Interviewer: The target is a DUF2203 family protein from Calditrichota.

Target sequence: MISPMMKFKKHFSVNEANTLITELKPIMQKIRNFTLILKEQGFDVYRGKFFPGFHPDTLDEFPPVYREMIELMHTVYTKGIEIKGLEQGLLDFPAMRNNGEEVYLCWKLDEEEIGFWHPLEGGFAGRKSIEDL

Starting minibinder sequence: EDVNLRIIKASAKIDSKEELMAYLDRVSKEYEKKLANGEDPDESEDVLILVAILRFYVRQGKKGKDIEQ

Predicted structure:
Amino acid sequence: MISPMMKFKKHFSVNEANTLITELKPIMQKIRNFTLILKEQGFDVYRGKFFPGFHPDTLDEFPPVYREMIELMHTVYTKGIEIKGLEQGLLDFPAMRNNGEEVYLCWKLDEEEIGFWHPLEGGFAGRKSIEDL
Amino acid sequence: EDVNLRIIKASAKIDSKEELMAYLDRVSKEYEKKLANGEDPDESEDVLILVAILRFYVRQGKKGKDIEQ
Repeated sequence: MISPMMKFKKHFSVNEANTLITELKPIMQKIRNFTLILKEQGFDVYRGKFFPGFHPDTLDEFPPVYREMIELMHTVYTKGIEIKGLEQGLLDFPAMRNNGEEVYLCWKLDEEEIGFWHPLEGGFAGRKSIEDL
Repeated sequence: EDVNLRIIKASAKIDSKEELMAYLDRVSKEYEKKLANGEDPDESEDVLILVAILRFYVRQGKKGKDIEQ
């Protein structure tokens, strides 16, 4: 079945995703740690600025770890992987089921390997076992 | 078409740093509203992370065309 409506150009197999997870674990650990550090400082990671009432008395535009966090997130995105939760280290890998359906392989930092998938519209709460893929 | 790709293409067409930042702010507000309404929570988070990346690089002097992947 050919679908001209594919959302993604790159689709991962379970084996490809598991191979990448070895290098992604330390990256996602840093992203999670930086998110927690910045949150404690009152820095809004999405807007790239401090929340009202938290602005430090400094000339720096942003905390030093923010540049590294951005660069790490950019690295993940250039691999074709989507970040769906900064504190959980949650990643979605575009993939395709045997029936031709586009889905996400779903992994988070405390998981050893890919064990779940979900429909593009189902999110983490709709995760299903890889055995059903 | 993937919404992130549409945002990247639109950003690449804006040469003014001020206009590009204003565009990114409008996208942020739109997806923050969607997230608050429970609309497409996974897509909204993904968009907000992309915009954070783009906003950072625009502040560092990248032009709209330079940010196209």

All structures and binding effects discussed here are predicted rather than measured.

What do the binder mutations D42->L and R55->M do?

Designer: They are predicted to impair binding severely. In binder helix 3, R55 lies against target R47 and hydrogen-bonds to the backbone of target Y46, which methionine's side chain cannot do. Leucine removes a negative charge near target D92. The variant has no reliable placement, so neither mutation can be singled out.

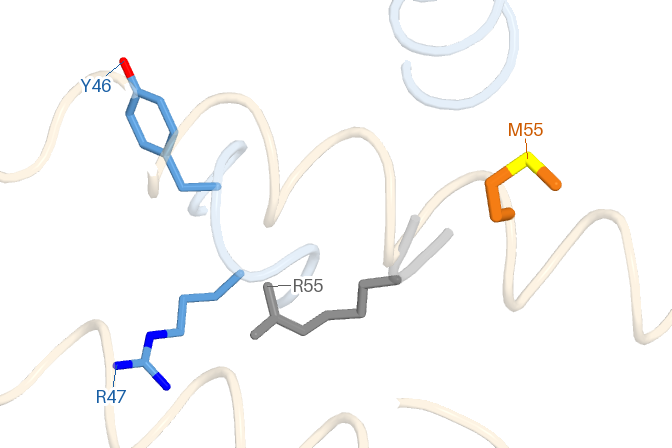
R55->M near target Y46 and R47, overlaid on the earlier pose, with the old side chain gray, the new one orange and target residues blue. Throughout, dashed lines are the polar contacts of just the one model drawn; only those that persist from model to model count as bonds in the text.

Interviewer: What about R55->Y with F56->Q?

Designer: Predicted affinity is far lower, and the binding position is uncertain. F56, also in helix 3, normally nestles among target F62, Y66, R67 and I70. Polar glutamine probably suits that largely hydrophobic patch poorly, though losing the binder's arginine may matter too.

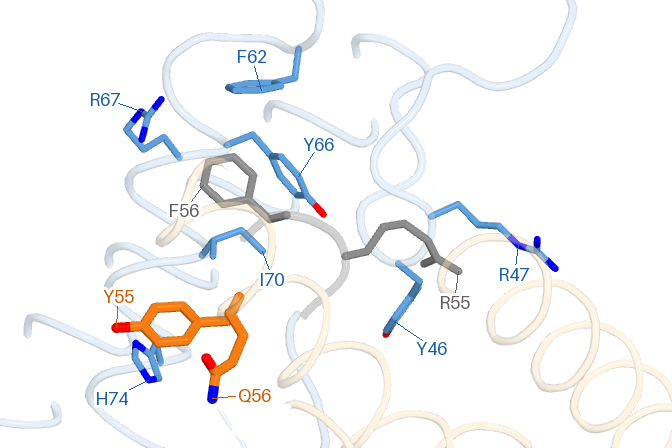
R55->Y and F56->Q overlaid on the earlier pose, near target Y46, R47, F62 and Y66.

Interviewer: And D42->E with Q69->R?

Designer: Predicted binding is essentially unchanged, so the starting design stays. The longer E42 reaches target K84, G123 and F124, hydrogen-bonding to the F124 backbone, but remains near the negative D92. In the binder's tail, Q69 only grazes target H74 and T78, and arginine finds no lasting partner. Binder R59 also loses its bond to the target R47 backbone.

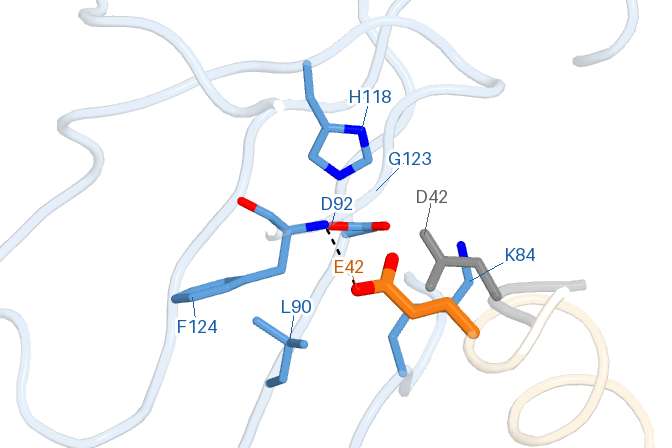
D42->E beside target K84, D92, G123 and F124.

Interviewer: How do S28->P and D46->I fare?

Designer: The modelled interface deteriorates sharply, and the binder sits differently. Its position 46 leaves target E82 and K84 for Y46, while position 28, formerly just brushing target R47, rests against Y46 and R47. Proline may distort helix 2, and isoleucine may be a poor match for the charged patch.

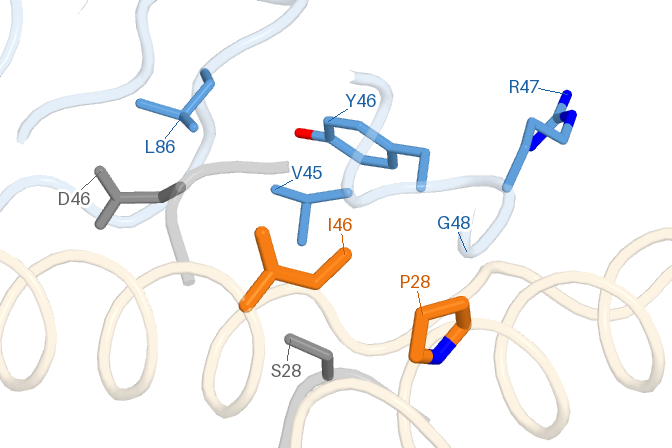
D46->I and S28->P near target Y46 and R47, with the old binder overlaid on the new pose.

Interviewer: What happens with R55->Q and Y57->Q?

Designer: This variant is much less likely to bind, by the model, and has no convincing docked position. Binder Y57 ordinarily lies against target I70 and H74 and hydrogen-bonds to the histidine. Glutamines can form hydrogen bonds, but may lack the surface and reach these sites need.

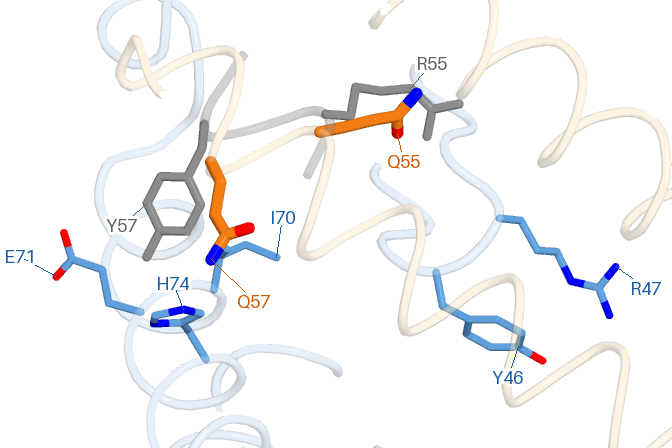
R55->Q and Y57->Q with target Y46, R47, I70 and H74.

Interviewer: How about I53->V with Q60->A?

Designer: It is a far poorer predicted binder, with no dependable pose. In helix 3, I53 contacts target I70, M73 and H74, and Q60 hydrogen-bonds to target R67. Valine trims the hydrophobic surface and alanine cannot make that bond; either could be responsible.

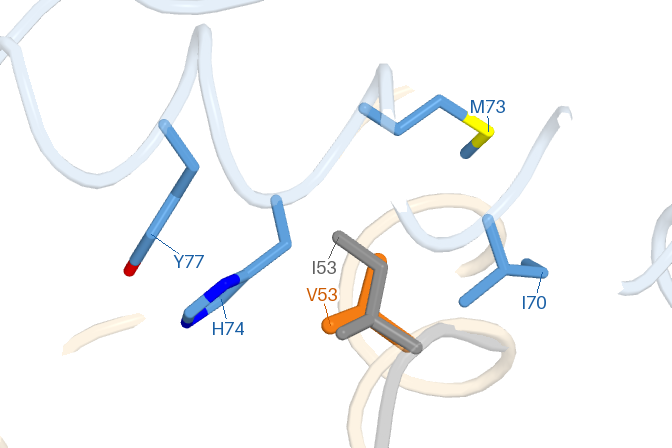
I53->V facing target I70, M73, H74 and Y77.

Interviewer: And I53->Y with R55->D?

Designer: Predicted affinity drops steeply, leaving no trustworthy complex. Tyrosine may be too bulky for isoleucine's place against the target helix. Aspartate could complement target R47 in charge, but cannot donate arginine's hydrogen bond to the Y46 backbone.

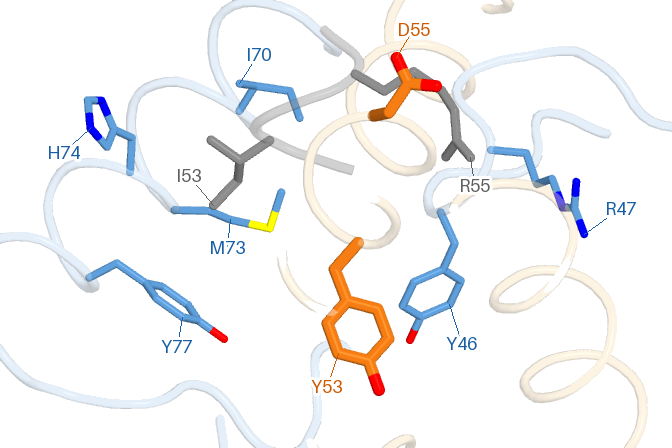
I53->Y and R55->D overlaid on the earlier pose, near target Y46, R47, M73 and H74.

Interviewer: What comes of S28->E and F56->H?

Designer: Binding is predicted to suffer badly. Binder S28 has little contact to lose, so the smaller, more polar ring facing target F62 and Y66 is the likelier cause. With paired mutations and no settled pose, that remains an inference.

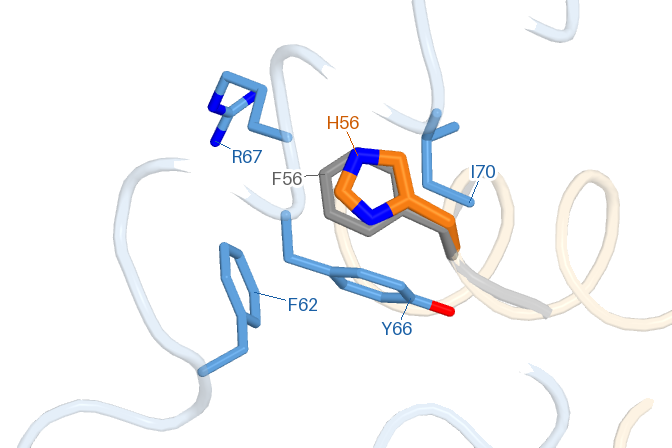
F56->H overlaid on the earlier pose, among target F62, Y66, R67 and I70.

Interviewer: What about D42->K with F56->N?

Designer: The model makes binding far less likely and cannot place the binder reliably. Lysine could in principle attract target D92, but any benefit seems outweighed, perhaps because asparagine cannot cover the patch that phenylalanine occupies.

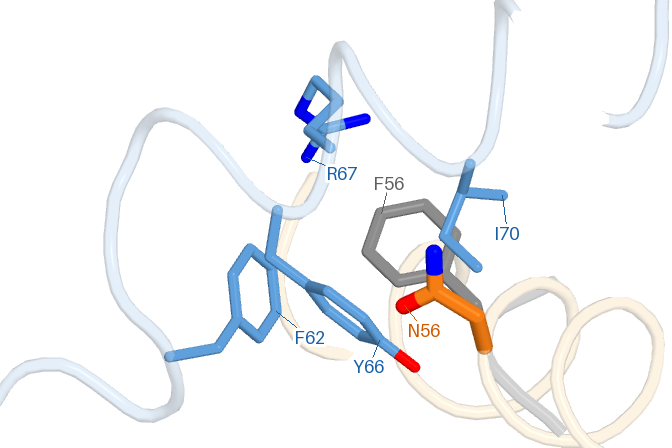
F56->N overlaid on the earlier pose, beside target F62, Y66, R67 and I70.

Interviewer: How do D2->S and L5->E compare with the start?

Designer: They are predicted to improve binding greatly, making this the best design so far. In the binder's opening loop, D2 touches target K7 but sits near the negative E82. Serine removes that likely repulsion, contacts target K7 and F8, and forms a backbone-to-backbone hydrogen bond with K7. In helix 1, L5 has no stable partner, whereas E5 lightly touches target K7 and K9, which suit its charge. Binder E43 also gains a salt bridge to target K7, and binder I49 reaches target M73. The credit belongs to the pair.

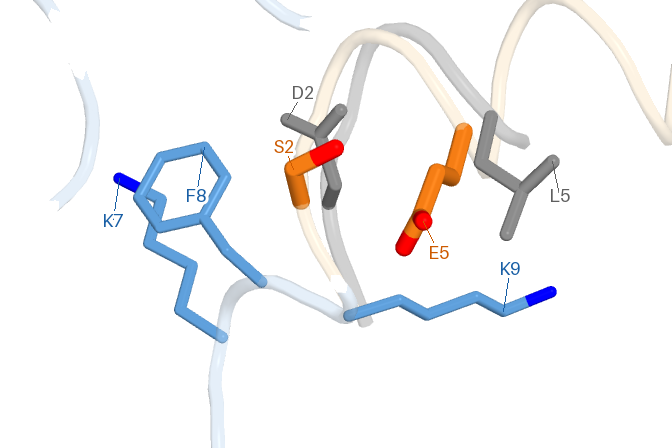
D2->S and L5->E beside target K7, F8 and K9.

Interviewer: On that design, what do S2->E and F56->Y do?

Designer: Predicted affinity is lower, so neither is kept. Binder E2 still touches target K7 and F8, but loses the backbone bond and returns a negative charge near E82. Binder Y56 retains phenylalanine's contacts and adds a hydrogen bond to target R67, while binder Q60 loses its own. The binder's E43 salt bridge and its L50 contact with target Y77 also disappear.

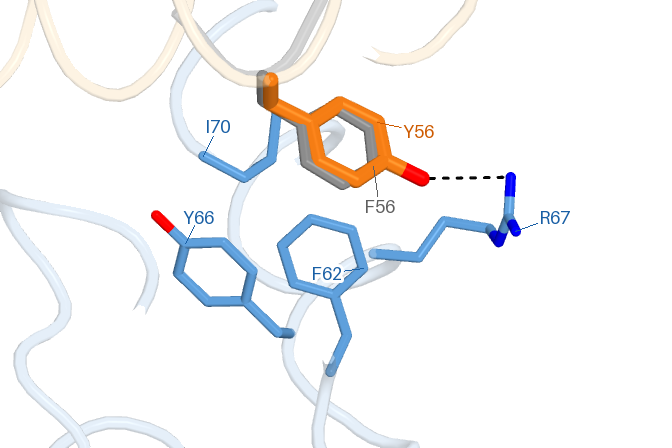
F56->Y among target F62, Y66, R67 and I70.

Interviewer: And E1->I with I53->R?

Designer: That gives a much poorer predicted binder, without a credible pose. Binder E1 only skims target M6 and K7, whereas I53 sits against target I70, M73, H74 and Y77. A long, charged side chain is probably hard to accommodate on that mostly hydrophobic surface.

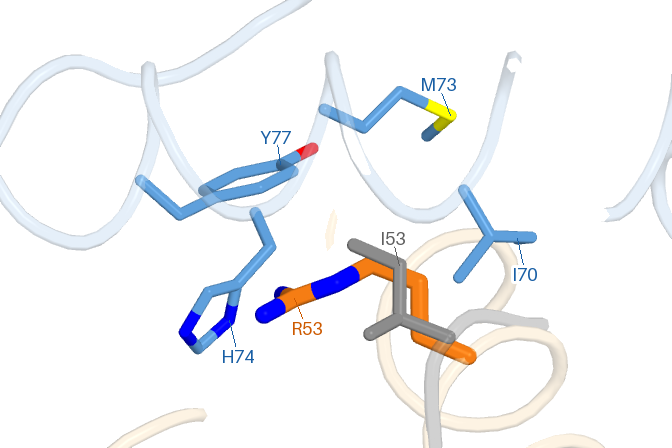
I53->R overlaid on the earlier pose, facing target I70, M73, H74 and Y77.

Interviewer: What is the effect of E32->I and I49->M?

Designer: The modelled interface deteriorates greatly. In helix 2, isoleucine still touches target R47 but forfeits glutamate's salt bridge. Binder M49 meets the same target residues as I49, namely Y46, M73, Y77, I83 and L86, so its contacts alone explain little. Nearby, binder E43, E45 and D46 lose interactions with target K7, Y46 and Y77 respectively, suggesting that helix 3 sits less snugly.

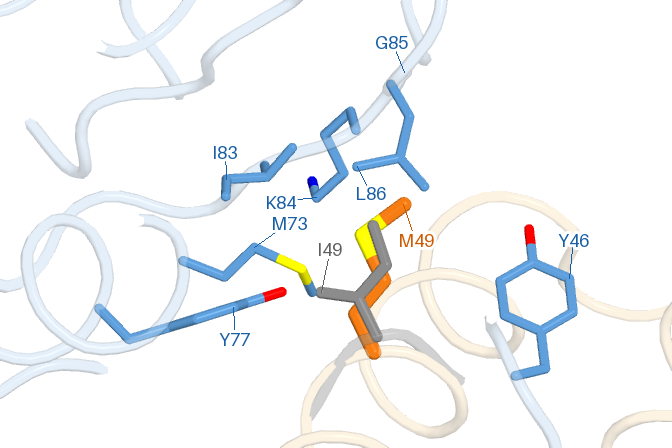
I49->M among target Y46, M73, Y77, I83 and L86.

Interviewer: How about D46->N with E68->F?

Designer: Predicted affinity is higher, and both carry forward into the best design so far. Binder N46 keeps aspartate's hydrogen bonds to target Y77 and its contacts with Y77, E82 and K84, without a negative charge beside E82. In the tail, E68 has no consistent contact, but F68 lies against target H74 and Y77, and the backbone of binder I67 gains a bond to H74. Charge relief and aromatic packing could both contribute, apparently outweighing the loss of binder I53's contact with target I70 and binder Y57's bond to H74.

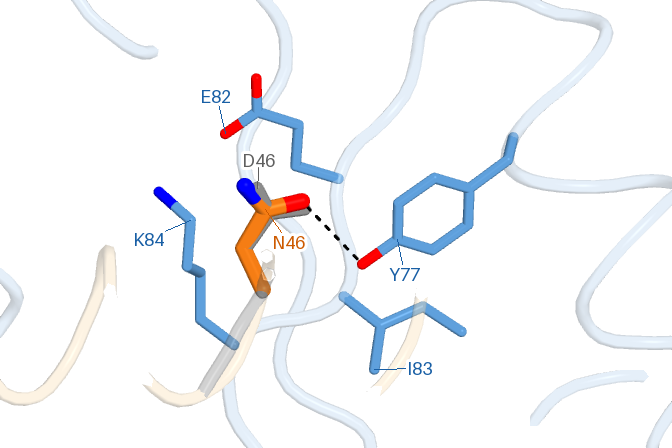
D46->N beside target Y77, E82 and K84.

Interviewer: What do M21->L and D42->E do?

Designer: Predicted binding holds about level, and neither is retained. Position 21 in helix 2 has no regular target contact with either side chain. Binder D42 already touches target G123 and bonds to the F124 backbone; glutamate adds packing against K84 and F124 but stays near D92. A new salt bridge from binder D25 to target R47 brings no evident net gain.

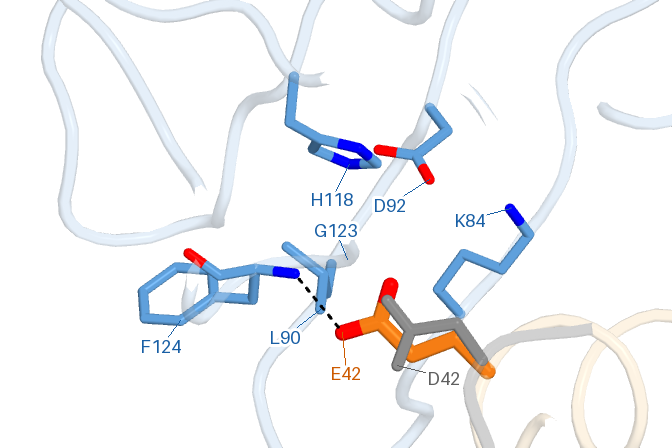
D42->E near target K84, D92, G123 and F124.

Interviewer: And N46->M with A52->W?

Designer: They are predicted to impair binding heavily, and no clear pose emerges. Methionine cannot reproduce asparagine's side-chain hydrogen bond to target Y77. Binder A52 sits directly against target Y46, where tryptophan may not fit.

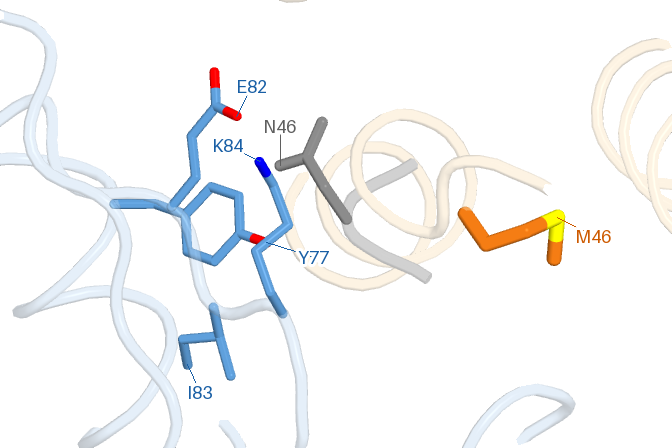
N46->M overlaid on the earlier pose, beside target Y77, E82 and K84.

Interviewer: Which design ranks highest overall?

Designer: The one carrying D2->S, L5->E, D46->N and E68->F. It is a far better predicted binder than the start, with a confidently modelled interface in which binder E5 forms a salt bridge with target K9.

Final sequence: ESVNERIIKASAKIDSKEELMAYLDRVSKEYEKKLANGEDPDESENVLILVAILRFYVRQGKKGKDIFQ

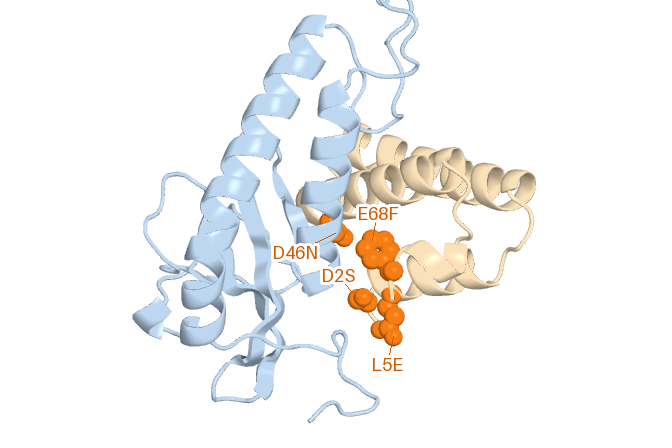
The final complex, with the target pale blue, the binder pale orange and side chains that differ from the start as orange spheres.

Interviewer: What does this target want from a binder?

Designer: The predictions favor a closely fitted hydrophobic face on binder helix 3: I49 and I53 against target M73 and Y77, a small A52 against target Y46, and aromatic F56 and Y57 around target I70. At the edges, they favor binder R55 and R59 bonding to the backbone of the target's Y46 to G48 loop, acidic E32 paired with target R47, and polar Q60 bonding to target R67.

They also favor neutral, polar residues at binder positions 2 and 46, an acid at 5 facing target K9, and an aromatic ring at 68 against target H74 and Y77. Lengthening binder D42 to glutamate shows no benefit.

They disfavor negative charge near target E82, hydrophobic replacements at binder position 46, smaller polar residues at 56, changes of size or charge at 53, and replacing R55. Because every variant pairs two mutations, these preferences for individual positions remain inferences.